Substitutions in a minibinder against a Sphingomonas DUF6916 family protein

The target was a DUF6916 family protein from Sphingomonas.

Target sequence: MLTVEDFTPHVGTEFVVRADDFEDRLTLVEAVASRRAPPEGLRHAFSLIFDGIRDDAMITNMIEFDHPVMGAQMMTPSAIGHSPTGGFRYEVLFN

Starting binder sequence: SLREELEEIVRENPDEREMHREIRDLVATYNPELQGSYDFPDVRVEFEPSPEDGDQLVLRIERRRR

Folding the sequences together gives this model.
């Protein structure tokens, strides 16, 4: 089971997302635990914020994120706005 | 109730970034299998579990044009 501490060492690093005909480079810019305590027995929720480069295609479904240290992770990003790097800003929310 | 808490967040946070953060933190504390769709005058909030990952949530927040 992943936790926010699995990702905090990698803030500032790039994940590559890939599907058959698609690739983007997403920089992990934030890994933050929820400010609210979880209900008893549930994991402390956290979110990851990524900034992508491509502005001509948006990720809208589960996709493989590859990282040189963490390996492959299947995550479902949601676009939440525009990124300073030109593409979209994405959130992955674990609860 | 969750509706009442969401309504308060939407009302009290005109800045979309802060509103998003407050909603995210709130909905993430609920049962991970919970889903919902809530309409307020200017904002729609939807959330659901990721279909193939039981530990991820998809949250969508839209501000409506008038």
């Amino acid at each position: 089971m992943l936790t926010v501490e699995d990702f905090t060492p990698h803030v500032g690093t790039e994940f590559v997302v890939r599907a058959d005909d698609f690739e983007d480079r997403l920089t992990l810019v934030e890994a933050v635990a929820s400010r609210r305590a979880p209900p008893e027995g549930l994991r402390h929720a956290f979110s990851l914020i990524f900034d992508g480069i491509r502005d001509d295609a948006m990720i809208t479904n589960m996709i493989e994120f590859d990282h040189p240290v963490m390996g492959a992770q299947m995550m479902t990003p949601s676009a939440i706005g525009h990124s300073p790097t030109g593409g979209f800003r994405y959130e992955v929310l674990f609860n | 109730s969750l509706r009442e808490e969401l309504e308060e967040i939407v009302r009290e946070n005109p800045d979309e970034r802060e509103m998003h953060r407050e909603i995210r933190d709130l909905v993430a504390t609920y049962n991970p299998e919970l889903q919902g769709s809530y309409d307020f005058p200017d904002v729609r909030v939807e959330f659901e579990p990721s279909p193939e990952d039981g530990d991820q949530l998809v949250l969508r927040i839209e501000r409506r044009r008038r």

All structures and effects were computed rather than measured, with each outcome drawn from a comparison of predicted interfaces.

Step 1. P32S, D53N and D55L made the starting design a far poorer predicted binder. Binder D55 had formed a salt bridge with target R43 and backbone hydrogen bonds with target R43 and N95, while binder P32 and D53 only grazed the surface. The variant could not be placed reliably, possibly because leucine cannot pair with the arginine's charge. The starting design remained the template, the best design so far and the base for further substitutions.

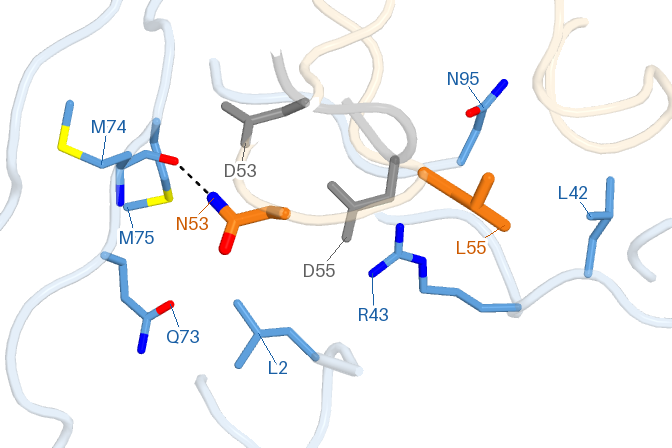
Binder D55L and D53N near target R43, M74 and N95, with old side chains in gray, new ones in orange and target residues in blue. Only one of the repeated predictions is pictured each time, with dashes for its possible hydrogen bonds; the discussion ignores those that don't recur across predictions.

Step 2. T29N and N31Q were predicted to be helpful. In the binder's second helix, T29 had rested against target R36; N29 instead hydrogen-bonded to the backbone of target A37 and lay against P39. Binder position 31 made no lasting contact before or after, so the amide at 29 was the likelier cause, though it was not tested alone. Both substitutions entered the template.

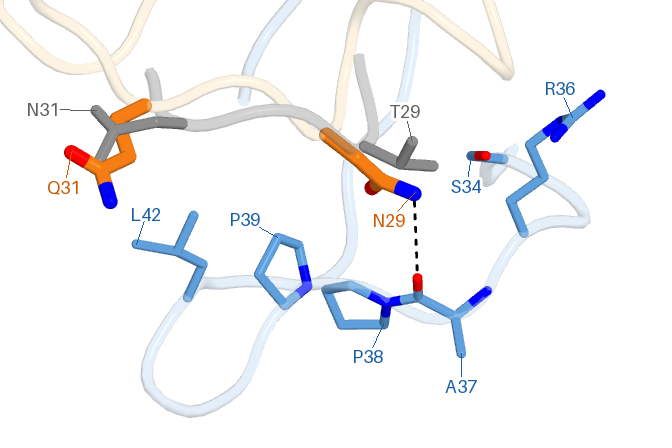
Binder T29N and N31Q beside target R36, A37, P38 and P39.

Step 3. With P32G and L57T, predicted binding was much weaker. L57, on the binder's third strand, had paired its backbone with target L93 and packed against that residue, whereas binder P32 had no stable contact. No dependable binding mode emerged. A less hydrophobic strand residue or a more flexible loop may have been responsible.

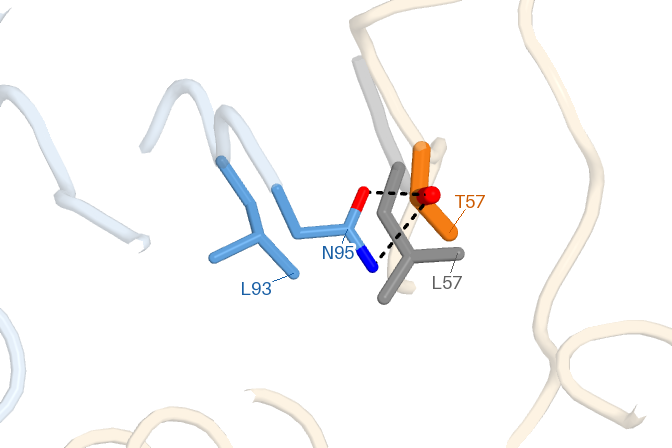
Binder L57T with target L93 and N95.

Step 4. D25Y, E52R and D55N scored far below the template. Binder D25 and D55 had formed salt bridges with target R35 and R43, respectively, and binder E52 had leaned on target M62. The variant's placement was uncertain. Removing acidic groups while adding an arginine probably suited this arginine-rich site poorly.

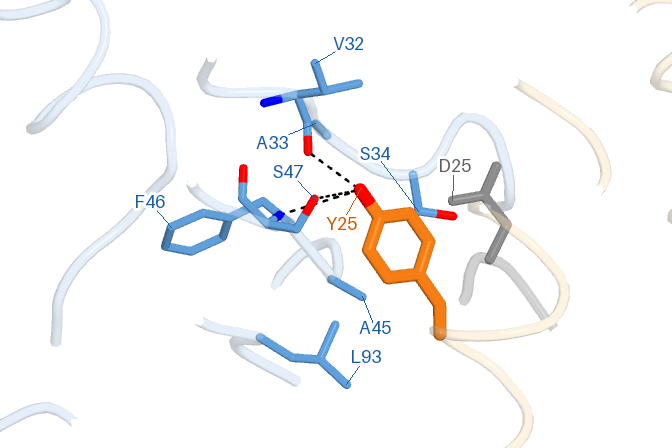
Binder D25Y among target V32, S34, S47 and L93.

Step 5. E22Q, Y30H and S50T were predicted to be harmful. Binder Q22 only brushed target R35, where E22 had made a salt bridge, and binder T50 touched target T76 without the serine's hydrogen bond. Binder H30 lost a faint contact with target N95, and binder R24 lost its hold on target S47 and L93. New contacts from binder D25 and V27 apparently did not compensate.

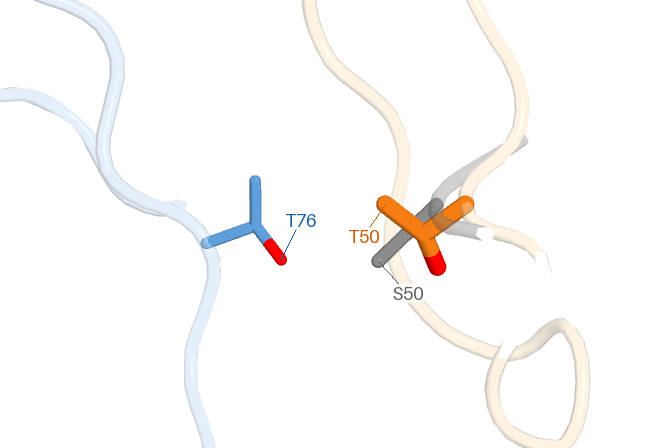
Binder S50T next to target T76.

Step 6. A28Y, D55Y and V58R gave a much poorer predicted binder. In the template, the backbone of binder A28 had hydrogen-bonded to target N95, binder D55 had paired with target R43, and binder V58 had sat against target T76. The variant had no trustworthy arrangement on the target, so crowding by larger side chains and loss of the salt bridge were only plausible explanations.

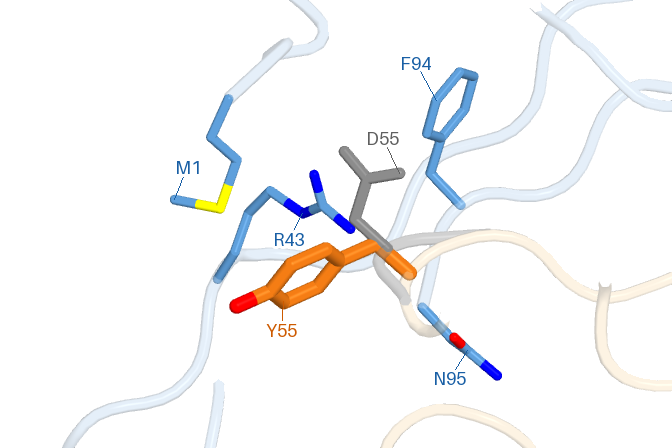
Binder D55Y with target R43, F94 and N95.

Step 7. R24K, D55F and Q56Y left predicted binding far weaker. Binder R24 had linked target S47, E91 and L93, and binder Q56 had hydrogen-bonded to the backbone of target M74 and T76 while lying against M75 and F94. The new contacts could not be read with confidence. The substitutions may have disrupted these polar networks, besides removing the charge that faced target R43.

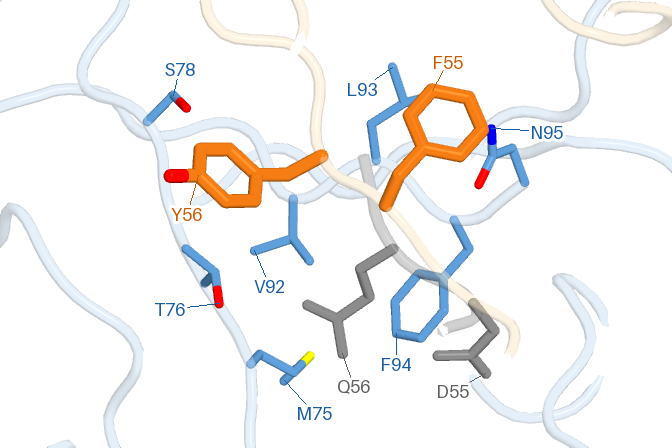
Binder Q56Y and D55F, with the variant laid onto the template's pose, near target M75, T76, F94 and N95.

Step 8. The combination of N29M, S50H and L57I was predicted to be very harmful. It replaced the binder side chains that had hydrogen-bonded to target A37 and T76, and reshaped the one at 57 that met target L93. The binder found no convincing position, and the effects of lost polar groups and altered branching could not be separated.

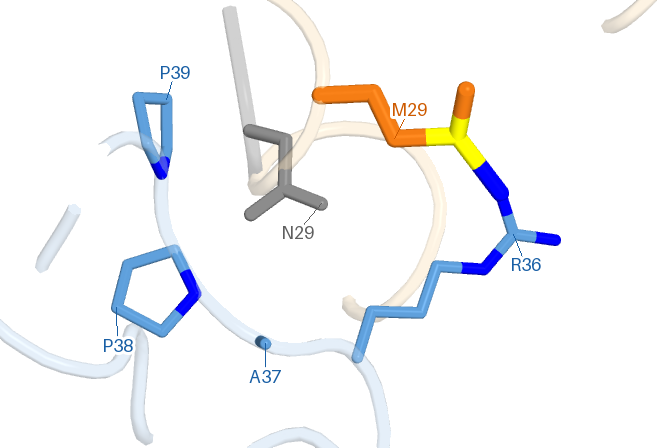
Binder N29M beside target R36, A37, P38 and P39.

Step 9. D53L and L57T scored below the template. Binder D53 had scarcely reached target M74, whereas L53 nestled against target M62, M74 and M75, a chemically suitable patch for leucine. Binder T57 kept the backbone pairing and packing with target L93 and added a hydrogen bond to N95, while binder H20 stopped packing against target E91. These mostly added contacts did not readily explain the decline.

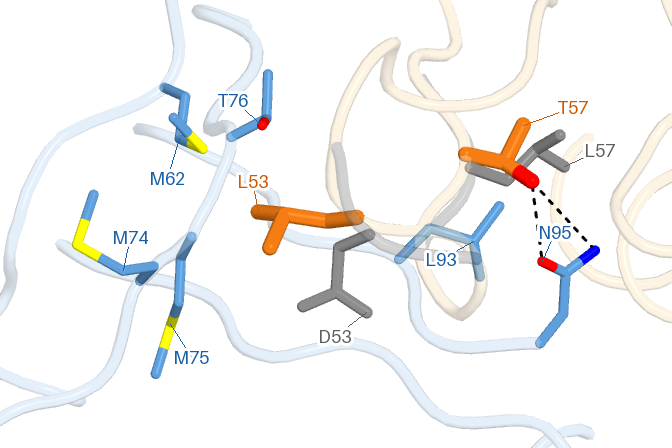
Binder D53L and L57T with target M62, M74, M75, L93 and N95.

Step 10. After L26R and L57E, predicted binding was much weaker. Binder L26 had lain against target R36, and binder L57 against target L93. No reliable complex was obtained. Repulsion between the arginines and the cost of placing a carboxylate on a hydrophobic residue were both reasonable suspects.

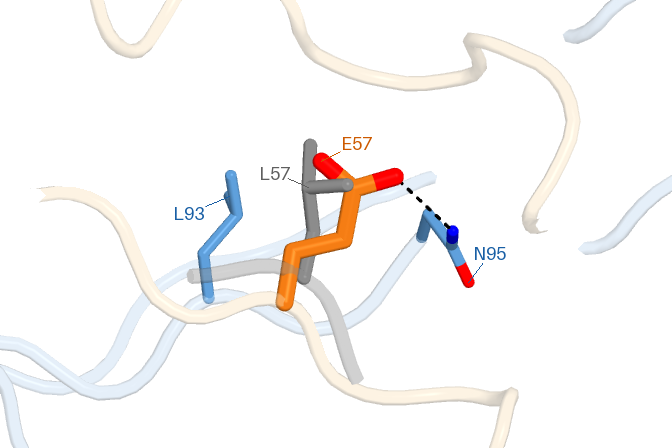
Binder L57E near target L93 and N95.

Step 11. R17E, H20R and R65P produced a poorer predicted binder. Binder R20 stayed against target I80 and formed a salt bridge with E91 in place of the histidine's hydrogen bond and packing. Binder positions 17 and 65 had no lasting contacts. Although binder R24 and L57 gained packing, D25, L26 and N29 lost theirs against target S34, R36 and P39, suggesting that the helix fitted that loop less well.

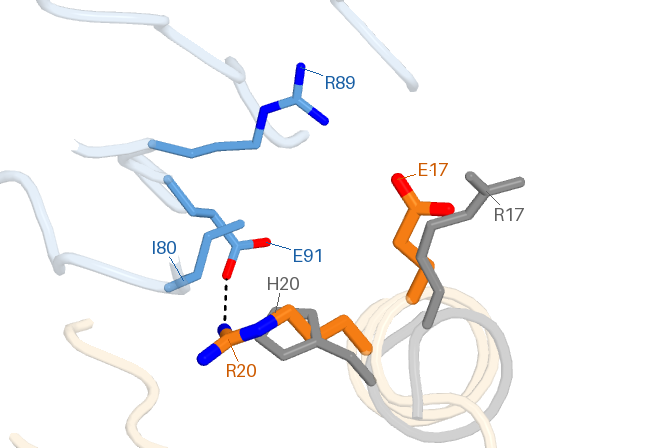
Binder H20R and R17E with target I80, R89 and E91.

Step 12. Q56R and L59P were predicted to be strongly harmful. Binder Q56 had bonded to the target backbone at M74 and T76, and binder L59 had packed against target L93. The variant's binding mode was unresolved. Proline lacks a backbone NH and could have distorted the strand, while arginine may not have fitted the glutamine's site.

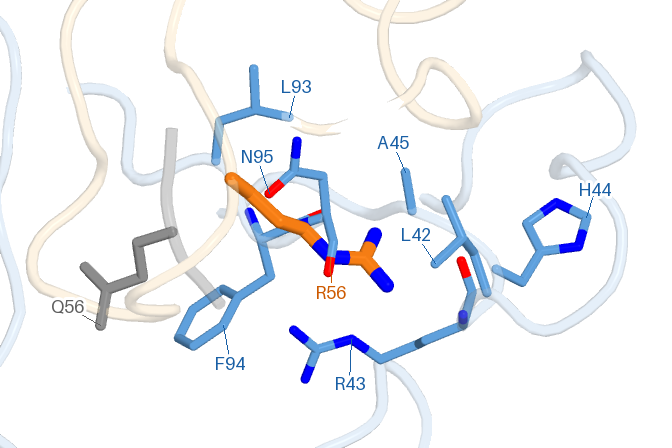
Binder Q56R, with the variant superimposed on the template's pose, near target R43, L93, F94 and N95.

Step 13. L26A and V58I weakened predicted binding. Binder A26 hardly reached target R36, against which the leucine had packed, while binder I58 met target T76 as the valine had. Binder H20 also lost its packing with target E91. The shortened side chain at 26 seemed the more likely cause.

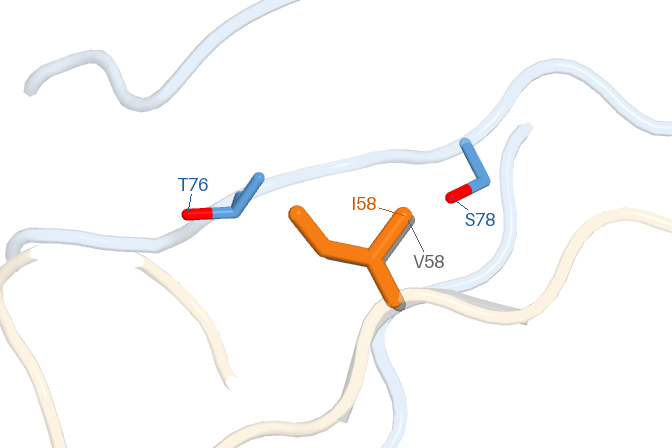
Binder V58I beside target T76 and S78.

Step 14. The variant carrying D25N, D55F and L57F scored far below the template. It lacked the binder carboxylates at 25 and 55 that had paired with target R35 and R43, and carried a bulky ring where leucine had met target L93. It could not be positioned confidently, like every earlier variant that replaced binder D55.

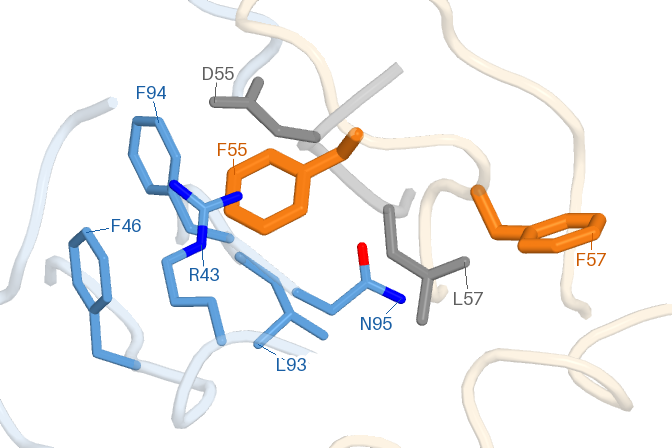
Binder D55F and L57F, with the variant overlaid on the template's pose, near target R43, L93, F94 and N95.

Step 15. S37T, D53L and G54P made a better predicted binder. Binder L53 again settled against target M62, M74 and M75, this time with binder L57 retained. Binder P54 lightly touched target N95, binder S50 gained packing with target T76, and binder position 37 still had no stable contact. Covering the methionines probably helped, and proline may have stiffened the loop, but neither effect was isolated. All three substitutions joined the template.

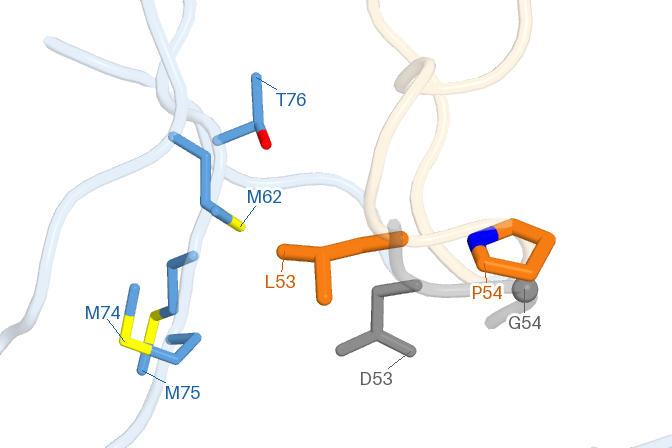
Binder D53L and G54P with target M62, M74, M75 and T76.

Step 16. H20Y, L57T and R64K were predicted to be harmful to the new template. Binder Y20 kept a hydrogen bond to target E91 but lost the contact with I80, and binder position 64 had no persistent partner. Binder T57 again bonded to target N95. Elsewhere, binder R24 lost its hydrogen bond to target S47 and binder L59 left target L93, so reduced hydrophobic packing may have contributed.

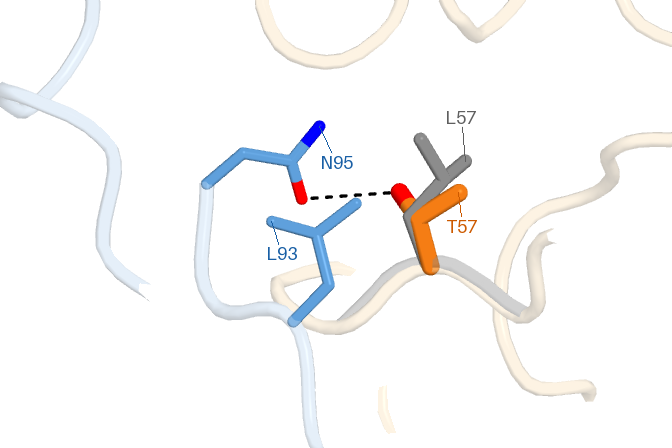
Binder L57T shown with target L93 and N95.

Step 17. With D42S and L57T, predicted binding was weaker. Binder position 42 had no stable contact in either form, which pointed toward position 57. Threonine there added its hydrogen bond to target N95, and target L93 gained a contact with binder A28 but lost the one with binder L59. The extra polar bond seemed a poor trade for leucine's larger hydrophobic surface.

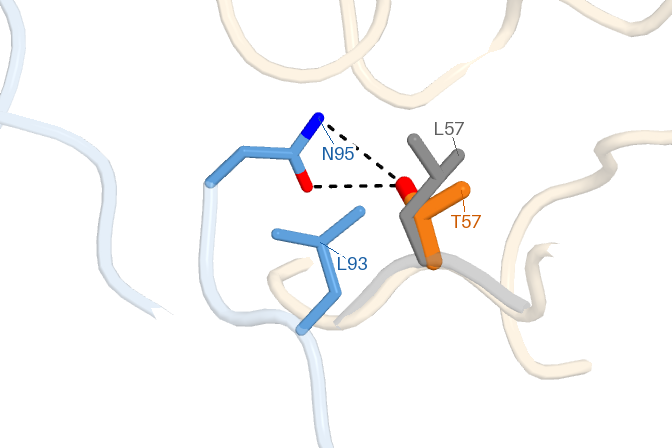
Target L93 and N95 around binder L57T.

Step 18. V10I, S50P and L57T scored far below the template. Binder P50 still touched target T76 but no longer hydrogen-bonded to it, and binder position 10 made no lasting contact. Binder T57 bonded to target N95 as before, while binder R24 lost its bond to target S47 and binder L59 its packing with target L93. Despite new packing by binder A28 and V58, losing the serine may have compounded the cost of threonine.

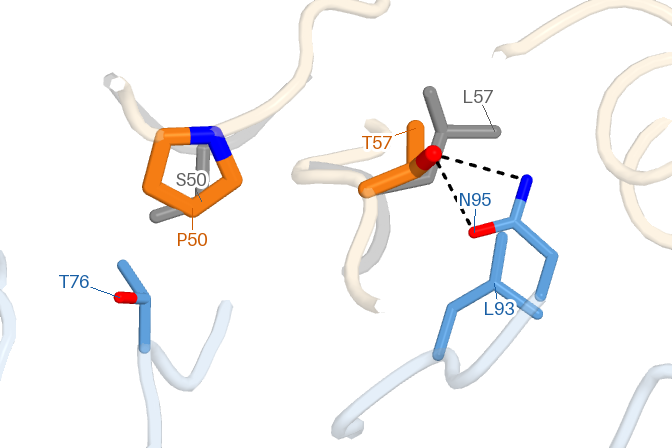
Binder L57T and S50P with target T76, L93 and N95.

The best design was the template from step 15, carrying T29N, N31Q, S37T, D53L and G54P. It was a far better predicted binder than the start, and its interface was modelled with moderate confidence.

Final binder sequence: SLREELEEIVRENPDEREMHREIRDLVANYQPELQGTYDFPDVRVEFEPSPELPDQLVLRIERRRR

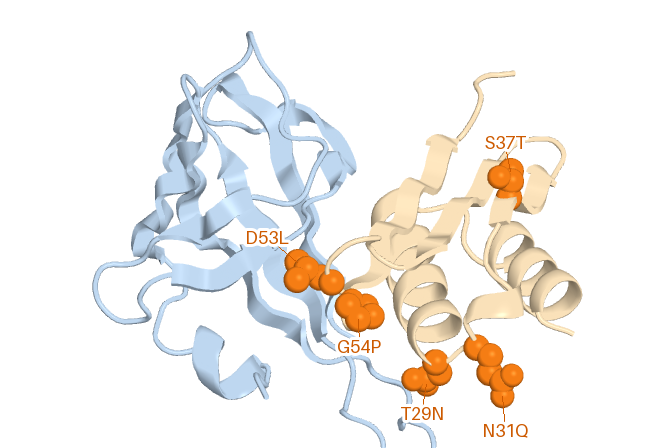
The whole final complex, with the target in pale blue, the binder in pale orange and side chains that differ from the start as orange spheres.

The predictions favored a binder that paired a strand with target L93 and N95 and set a helix along the target loop from S34 to P39. On and just before the strand, they favored aspartate at binder position 55 for target R43, glutamine at 56 for the target backbone at M74 and T76, and leucines at 57 and 59 for target L93. In the preceding binder loop, serine at 50 suited target T76, and leucine at 53 suited the target's methionine patch when binder L57 was kept.

Along the helix, the preferred design had binder H20 and R24 facing target E91, acidic E22 and D25 facing target R35, hydrophobic L26 against target R36, and the amide of N29 reaching the backbone of target A37. Because substitutions always came in groups, these individual preferences were inferences. The predictions disfavored variants that removed the acidic partners of target R35 and R43, put proline at binder position 50 or 59, or replaced binder L57, even when the replacement added a hydrogen bond.